# Nanobody edits against holo-[acyl-carrier-protein] synthase

The target was bacterial holo-[acyl-carrier-protein] synthase.

Target sequence: MQTAHIGTDIIEISRIRKAIKAHSQRILNKIFTKREQEYCLSLTNPYPSFAARFAAKEAVAKALGTGIGKVVRWKDIEILKSSKHPEVYLPERVYKELGISKVLLSISHSREYATAVAVTLI

Starting nanobody, numbered sequentially along the chain: DVQLVESGGGLVQAGGSLRVSCAASGRTSSIDDMGWFRQAPGKEREFVAAIMIFFERPYYADSVKGRFTISRDSAKNTVYLQMNSLKPEDTAVYYCAADRNTNGYFAFYEGAYNYWGQGTQVTVSS

Here is the predicted structure of the unmutated complex.
């Protein structure tokens, strides 16, 4: 069994709301894929879902050991809702370059905070 | 364009503290990220700390976590690096950097930054 790595992140939903209202499409296009934006904006209150995806991308990047940067960019990490769990999509090159087989993700939020935990499997 | 001016470098004894500043001027309203890199003689420039302005979220290199704090004064378009518990290994020229690019790169990647200051020398004596 190969070593698994874990990453976690938490963010105030109000920080996400404030940033999106102040910078609108510019910040959305920097951080979120088109599919992520379409899903979140379809909700009556999109900000918890945006905040959860931001925290998830941070958690995944920490679990990968790279952070967001040269190897993994913001939009290389795509968080999509499935019927049971949020699912993480990464480019195949990231799996190969880092020698990982799978990324597991869990997200949660309250009224004020969104949090995520990511685990990599080798 | 954006111009960055560092200040506050100097000589300090090991275990001491120093605060460096980076003032941004020009077309600063579109700056996404600001950060600090450092270069010691004969070494490659390395990441120190950055702040993602949109979310006011700081990021640190492992070597400085717990010792250095990055902060921002939005009214002055100035980023600070408070350096505590300084070690001789922290001796370097500290460069301020800023990014107006939305290409999806961030903080730890030197190539993500479009604008650079001239640097300020920090020397930590033993």
């Amino acid at each position: 069994m190969q070593t698994a790595h874990i990453g976690t992140d938490i963010i105030e939903i109000s920080r996400i709301r404030k940033a999106i209202k102040a910078h609108s499409q510019r910040i959305l296009n920097k951080i979120f894929t088109k599919r992520e934006q379409e899903y979140c904006l379809s909700l009556t209150n999109p900000y918890p879902s945006f905040a959860a995806r931001f925290a998830a991308k941070e958690a995944v990047a920490k679990a990968l050991g790279t952070g967001i940067g040269k190897v993994v960019r913001w939009k290389d990490i795509e968080i999509l809702k499935s019927s049971k769990h949020p699912e993480v999509y990464l480019p195949e090159r990231v799996y190969k370059e880092l020698g990982i087989s799978k990324v597991l993700l869990s997200i949660s939020h309250s009224r004020e905070y969104a949090t995520a935990v990511a685990v990599t499997l080798i | 364009d954006v111009q960055l001016v560092e200040s506050g470098g100097g000589l300090v004894q090991a275990g001491g503290s120093l605060r460096v500043s980076c003032a941004a001027s020009g077309r600063t309203s579109s700056i996404d990220d600001m950060g600090w890199f450092r270069q010691a003689p004969g070494k490659e420039r390395e990441f120190v700390a950055a702040i993602m302005i949109f979310f006011e979220r700081p990021y640190y290199a492992d070597s400085v976590k717990g010792r250095f704090t990055i902060s921002r004064d939005s009214a002055k378009n100035t980023v600070y690096l408070q350096m505590n518990s300084l070690k001789p290994e922290d001796t370097a020229v500290y460069y301020c950097a800023a990014d107006r690019n939305t290409n999806g790169y961030f903080a730890f990647y030197e190539g993500a930054y479009n604008y650079w200051g001239q640097g300020t020398q920090v020397t930590v004596s033993s």

All structures and outcomes here were computed, so a prediction, not an assay, decided how each variant fared.

## Around the target's Arg26, Lys30 and Lys70

The D32E variant was predicted to underperform the starting design, which remained the baseline. In the binder's CDR1, Asp32 had formed salt bridges with the target's Arg26 and Lys30 and packed against Lys30. Glutamate kept both bridges but lost the packing, while the binder's Met52 gained contact with Lys30. With the charge unchanged, the longer, more flexible side chain may simply have fitted less well.

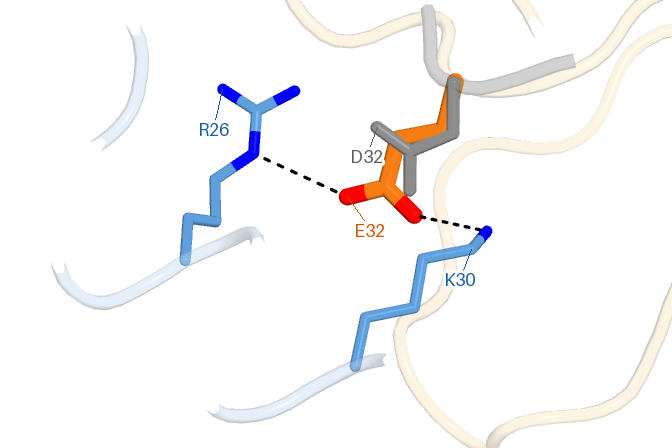
D32E beside the target's Arg26 and Lys30, with the old side chain gray, the new one orange and target residues blue. Here and below, any dashes link polar atoms that lie close in one sampled model; a bond that most other predictions lack is treated as absent in the text.

Given F54Y, the model expected diminished binding, and the edit was dropped. The binder's Phe54, in CDR2, had rested against His23, Arg26 and Ile27 on a target helix. The tyrosine variant could not be placed with confidence, so its contacts were unknown. One possibility was that the added hydroxyl found neither room nor a partner there.

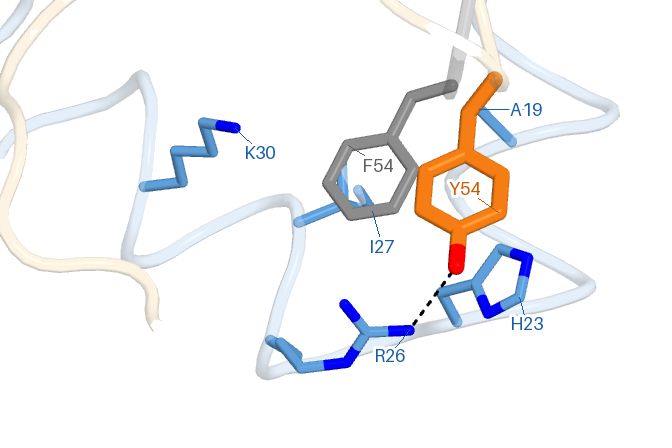
F54Y with the target's Ala19, His23, Arg26, Ile27 and Lys30.

The predicted outcome of Y105P was a loss of engagement. In CDR3, Tyr105 had lain against the target's Lys70 and Arg73, whereas proline only grazed Gly69. Its neighbors suffered too: Gly104 lost its backbone hydrogen bond with the target's Trp74, and Phe108 and Tyr109 lost contact with the target's Gly67 and Gly69, respectively. Proline removes the aromatic face and restricts the backbone, which probably disturbed the wider loop. Tyr105 stayed.

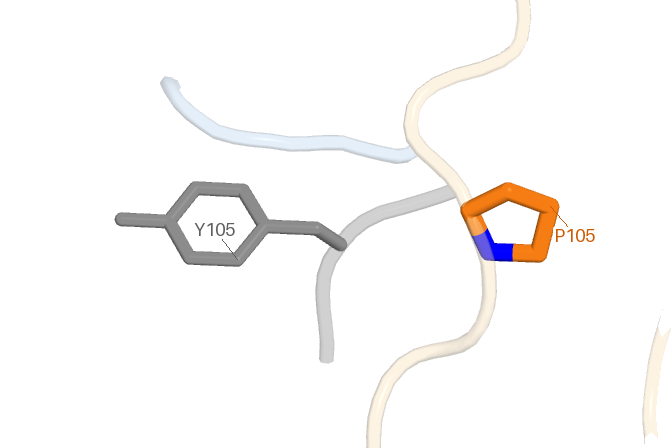
Y105P, with the old binder laid onto the new pose and no target residue close enough to draw.

## The pocket at the target's Ile11 and the acidic patch beside it

Predicted binding under F55Y was severely impaired. The binder's Phe55, in CDR2, had occupied a largely hydrophobic pocket formed by the target's Ile11, Arg15, Ile16, Ala19, Ile27 and Phe54, with a backbone hydrogen bond to Arg15. Tyrosine left the model without a reliable binding arrangement. Burying a hydroxyl among nonpolar groups is costly, which may explain why so small an addition mattered so much.

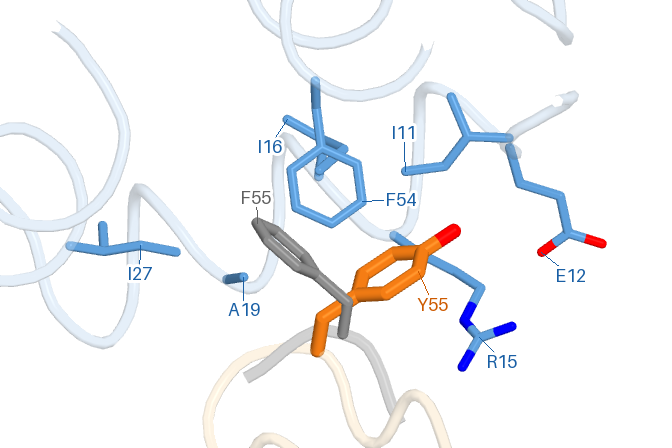
F55Y among the target's Ile11, Arg15, Ile16, Ala19, Ile27 and Phe54.

F55R was predicted to fall far short of the baseline. Again no trustworthy pose emerged. Arginine offered a long side chain in place of the ring, but it would have brought a positive charge into a greasy site already bordered by the target's Arg15, a likely source of the penalty.

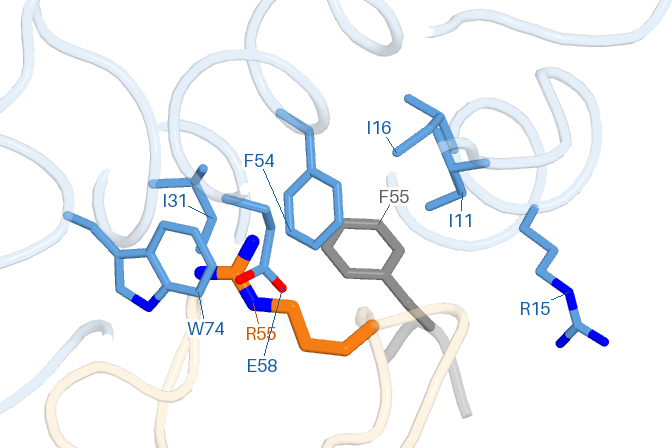
F55R laid onto the earlier design's pose, with the target's Ile11, Arg15, Ile16, Ile31, Phe54, Glu58 and Trp74.

With F55S, the model expected greatly diminished binding. The position of the binder was uncertain here as well. Serine is small and polar, so it presumably left the space once filled by the ring mostly empty. The baseline kept Phe55.

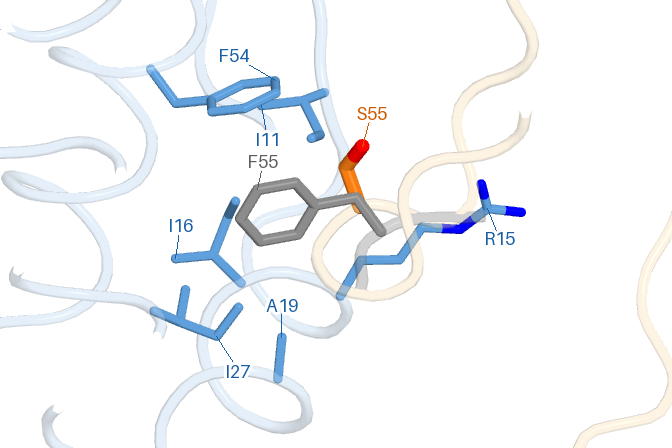
F55S with the target's Ile11, Arg15, Ile16, Ala19, Ile27 and Phe54.

The computed outcome of R57K was a large loss, and the edit was discarded. Arg57 in the binder's CDR2 had formed salt bridges with the target's Asp9 and Glu58 and a hydrogen bond to the backbone of Ile10. The lysine variant had no dependable pose. Positive charge alone was apparently insufficient: arginine's flat guanidinium group can serve several partners at once, an arrangement that lysine's single amine would struggle to reproduce.

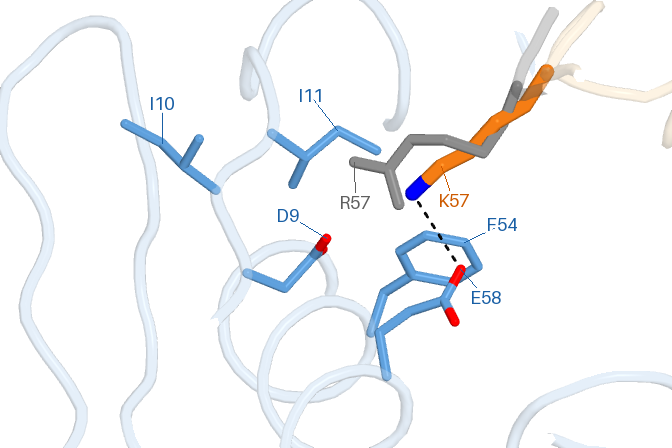
R57K near the target's Asp9, Ile10, Ile11, Phe54 and Glu58.

## CDR3 and the target loop from Thr66 to Arg73

Predicted binding under N103S was essentially preserved, and the baseline did not change. The binder's Asn103 had only brushed the target's Arg73, and serine did the same. The position seemed peripheral enough to accept either small polar residue.

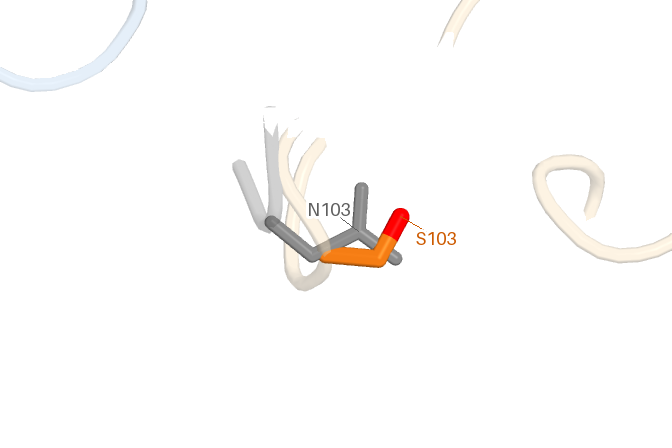
N103S, with no target residue close enough to draw.

The F108Y variant was predicted to outperform the baseline and took its place. The binder's Phe108 had packed on the target's Gly67, and tyrosine extended that contact to Thr66. The binder's Phe106 also gained packing against the target's Trp74. A ring can lie close to the backbone at a glycine, and this loop surface probably accommodated a hydroxyl more easily than the hydrophobic pocket had, although no new hydrogen bond appeared.

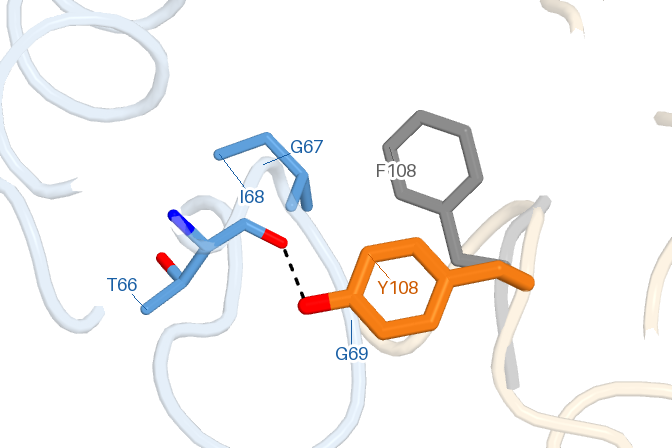
F108Y against the target's Thr66, Gly67, Ile68 and Gly69.

Given G104L, the model expected much weaker binding than for the F108Y baseline, so glycine was retained. The binder's Gly104 had made a backbone-to-backbone hydrogen bond with the target's Trp74, and with leucine the complex could no longer be modelled convincingly. Such a bond needs the two chains to approach closely. A bulky side chain may have obstructed that approach or disfavored a backbone shape available to glycine.

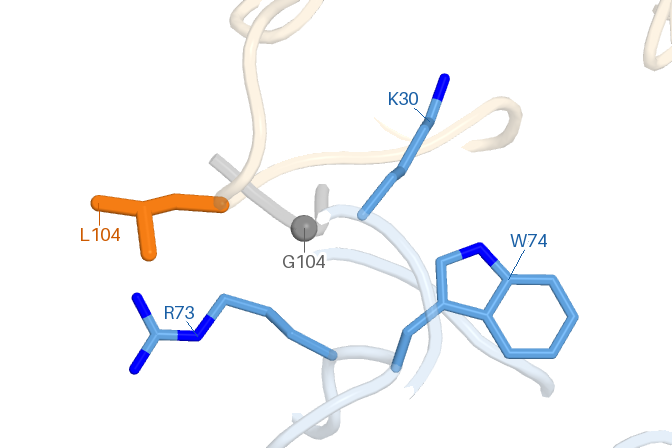
G104L near the target's Lys30, Arg73 and Trp74.

## The target's helical face

The predicted outcome of D32E, this time on the F108Y baseline, was again a loss. Both aspartate and glutamate bridged to the target's Arg26 and Lys30. Here glutamate gained packing on Lys30, but the binder's Asp99 lost its own salt bridge to that lysine. Since the packing changed in opposite directions in the two D32E variants, it could not explain both results. The shorter Asp32, which stayed, may have suited this cluster of charges better.

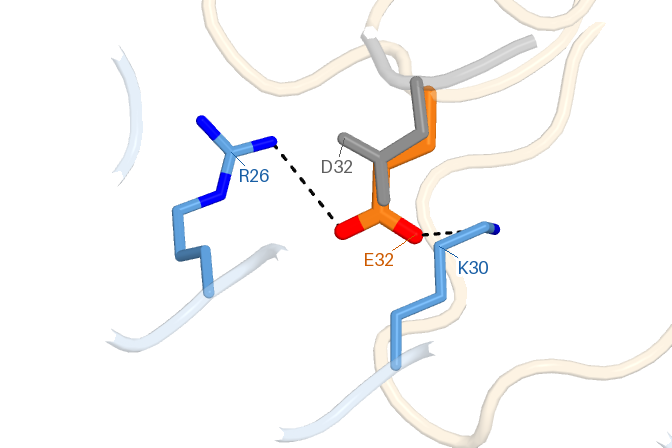
D32E on the F108Y baseline, with the target's Arg26 and Lys30.

Predicted binding under F55I was improved, making F55I/F108Y the baseline. The binder's Phe55 had touched the target's Ile11, Ile16, Ala19, Ile27, Ile31 and Phe54. Isoleucine kept only the packing on Phe54, along with the backbone hydrogen bond to Arg15, while the binder's Tyr108 gained contact with the target's Ile68. The reduced pocket contacts did not account for the gain. Alongside the tyrosine, arginine and serine results, it suggested that the site needed a sizeable, wholly nonpolar side chain, though not necessarily a ring.

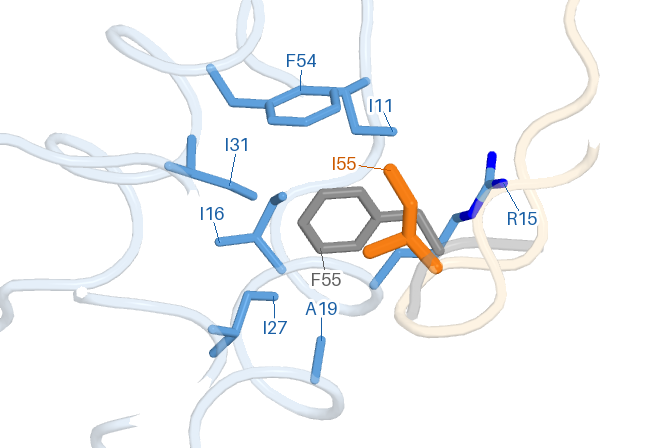
F55I among the target's Ile11, Arg15, Ile16, Ala19, Ile27, Ile31 and Phe54.

## Around the target's Ile68 and Trp74

F106Y was predicted to underperform the baseline and was not kept. In this baseline, Phe106 of CDR3 made only glancing contact with the target's Ile68 and Gly69. Tyrosine packed against Ile68, Arg73 and Trp74, and the binder's Ile55 gained contact with the target's Arg15. The added contacts therefore did not explain the result, though partly burying a hydroxyl without a partner could have outweighed them.

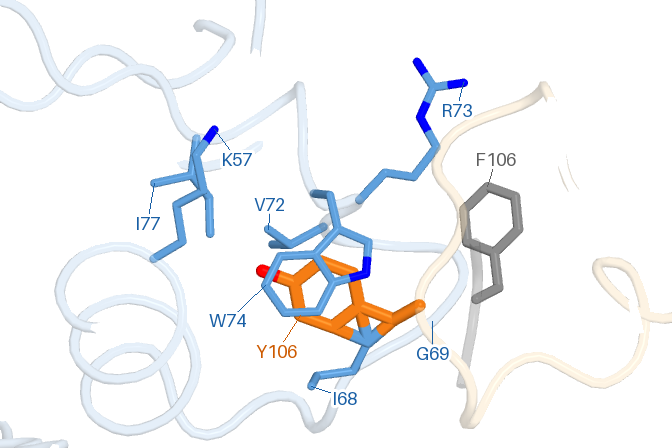
F106Y with the target's Lys57, Ile68, Gly69, Val72, Arg73, Trp74 and Ile77.

Given A107P, the model expected greatly improved binding, and the baseline became F55I/A107P/F108Y. The binder's Ala107 had scarcely reached the target's Ile68, whereas proline packed against it. Nearby in CDR3, Tyr105 gained contact with the target's Gly69 and Lys70, and Phe106 gained a backbone hydrogen bond to Trp74. Elsewhere, the binder's Ser30 lost its backbone hydrogen bond to Arg26, and the binder's Phe54 lost contact with Lys30. A nonpolar residue larger than alanine may have helped CDR3 settle against the target loop.

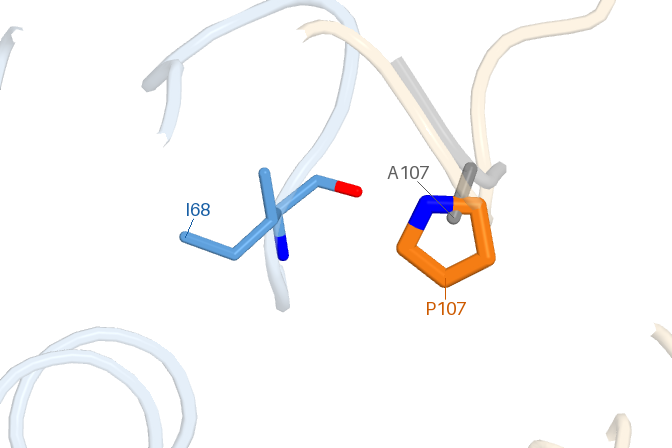
A107P beside the target's Ile68.

The predicted outcome of P107L was little or no change, so proline stayed. Leucine gave up the packing on the target's Ile68 and made no consistent contact of its own. The binder also lost contacts from Met52 to Ile31 and from Tyr105 to Gly69, plus the Asp99 salt bridge to Lys30. In exchange, its Arg57 packed on the target's Ile11 and its Arg100 made a backbone hydrogen bond to Lys30, while approaching the like-charged Arg26. These shifts may have offset one another. Neither proline's rigidity nor its contact with Ile68 appeared indispensable.

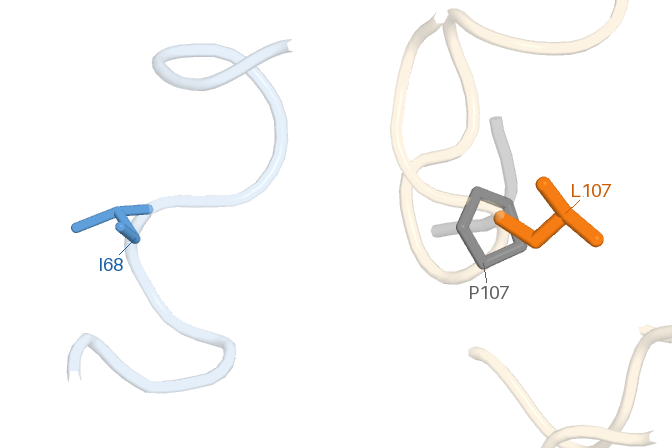
P107L beside the target's Ile68.

Predicted binding under M52Y was severely impaired, and the edit was rejected. Met52 in the binder's CDR2 had nestled against the target's Ile31, Phe54 and Trp74. Tyrosine made only faint contact with the target's Phe54, although the binder's Ser30 regained its backbone hydrogen bond to Arg26. Flexible methionine could probably mold itself to this hydrophobic patch in a way that a rigid ring with a polar tip could not.

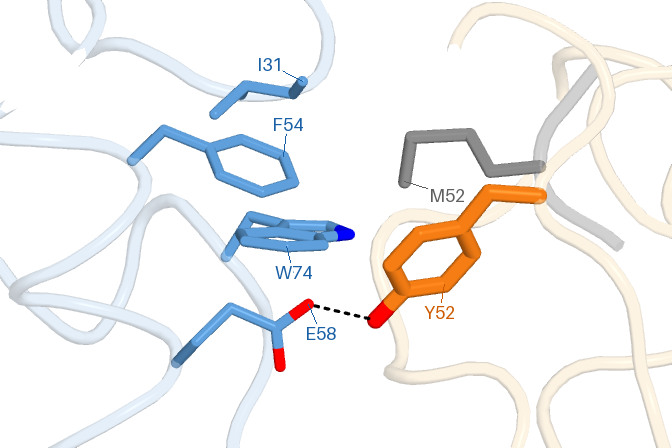
M52Y with the target's Ile31, Phe54, Glu58 and Trp74.

## What the predictions favored

The best design was F55I/A107P/F108Y. It had a confidently modelled interface and was predicted to bind far better than the starting nanobody.

Final sequence: DVQLVESGGGLVQAGGSLRVSCAASGRTSSIDDMGWFRQAPGKEREFVAAIMIFIERPYYADSVKGRFTISRDSAKNTVYLQMNSLKPEDTAVYYCAADRNTNGYFPYYEGAYNYWGQGTQVTVSS

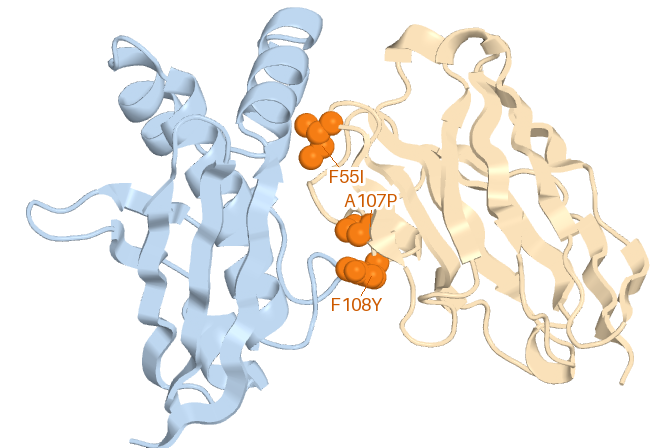
The whole final complex, with the target pale blue, the binder pale orange and side chains that differ from the start as orange spheres.

Against the target's hydrophobic helical surface, the predictions favored nonpolar side chains in the binder's CDR2: flexible methionine at 52, phenylalanine at 54, and isoleucine over phenylalanine at 55. Tyrosine was disfavored at all three positions, as were arginine and serine at 55.

For the charged patches, they favored arginine over lysine at binder position 57, facing the target's Asp9 and Glu58, and aspartate over glutamate at 32, facing Arg26. The final model also had the binder's Asp33 and Asp99 paired with the target's Lys30, and its Tyr59 hydrogen bonded to Glu58, although those positions were never edited.

Along the target's stretch from Thr66 to Trp74, the predictions favored a CDR3 with glycine at 104 for close backbone pairing, tyrosine at 105, phenylalanine at 106, proline or leucine at 107, and tyrosine at 108. Position 103 tolerated serine. The edits to avoid here were leucine at 104, proline at 105 and tyrosine at 106. Throughout, the fit of a side chain to its particular site was a better guide to predicted binding than how many target residues it touched.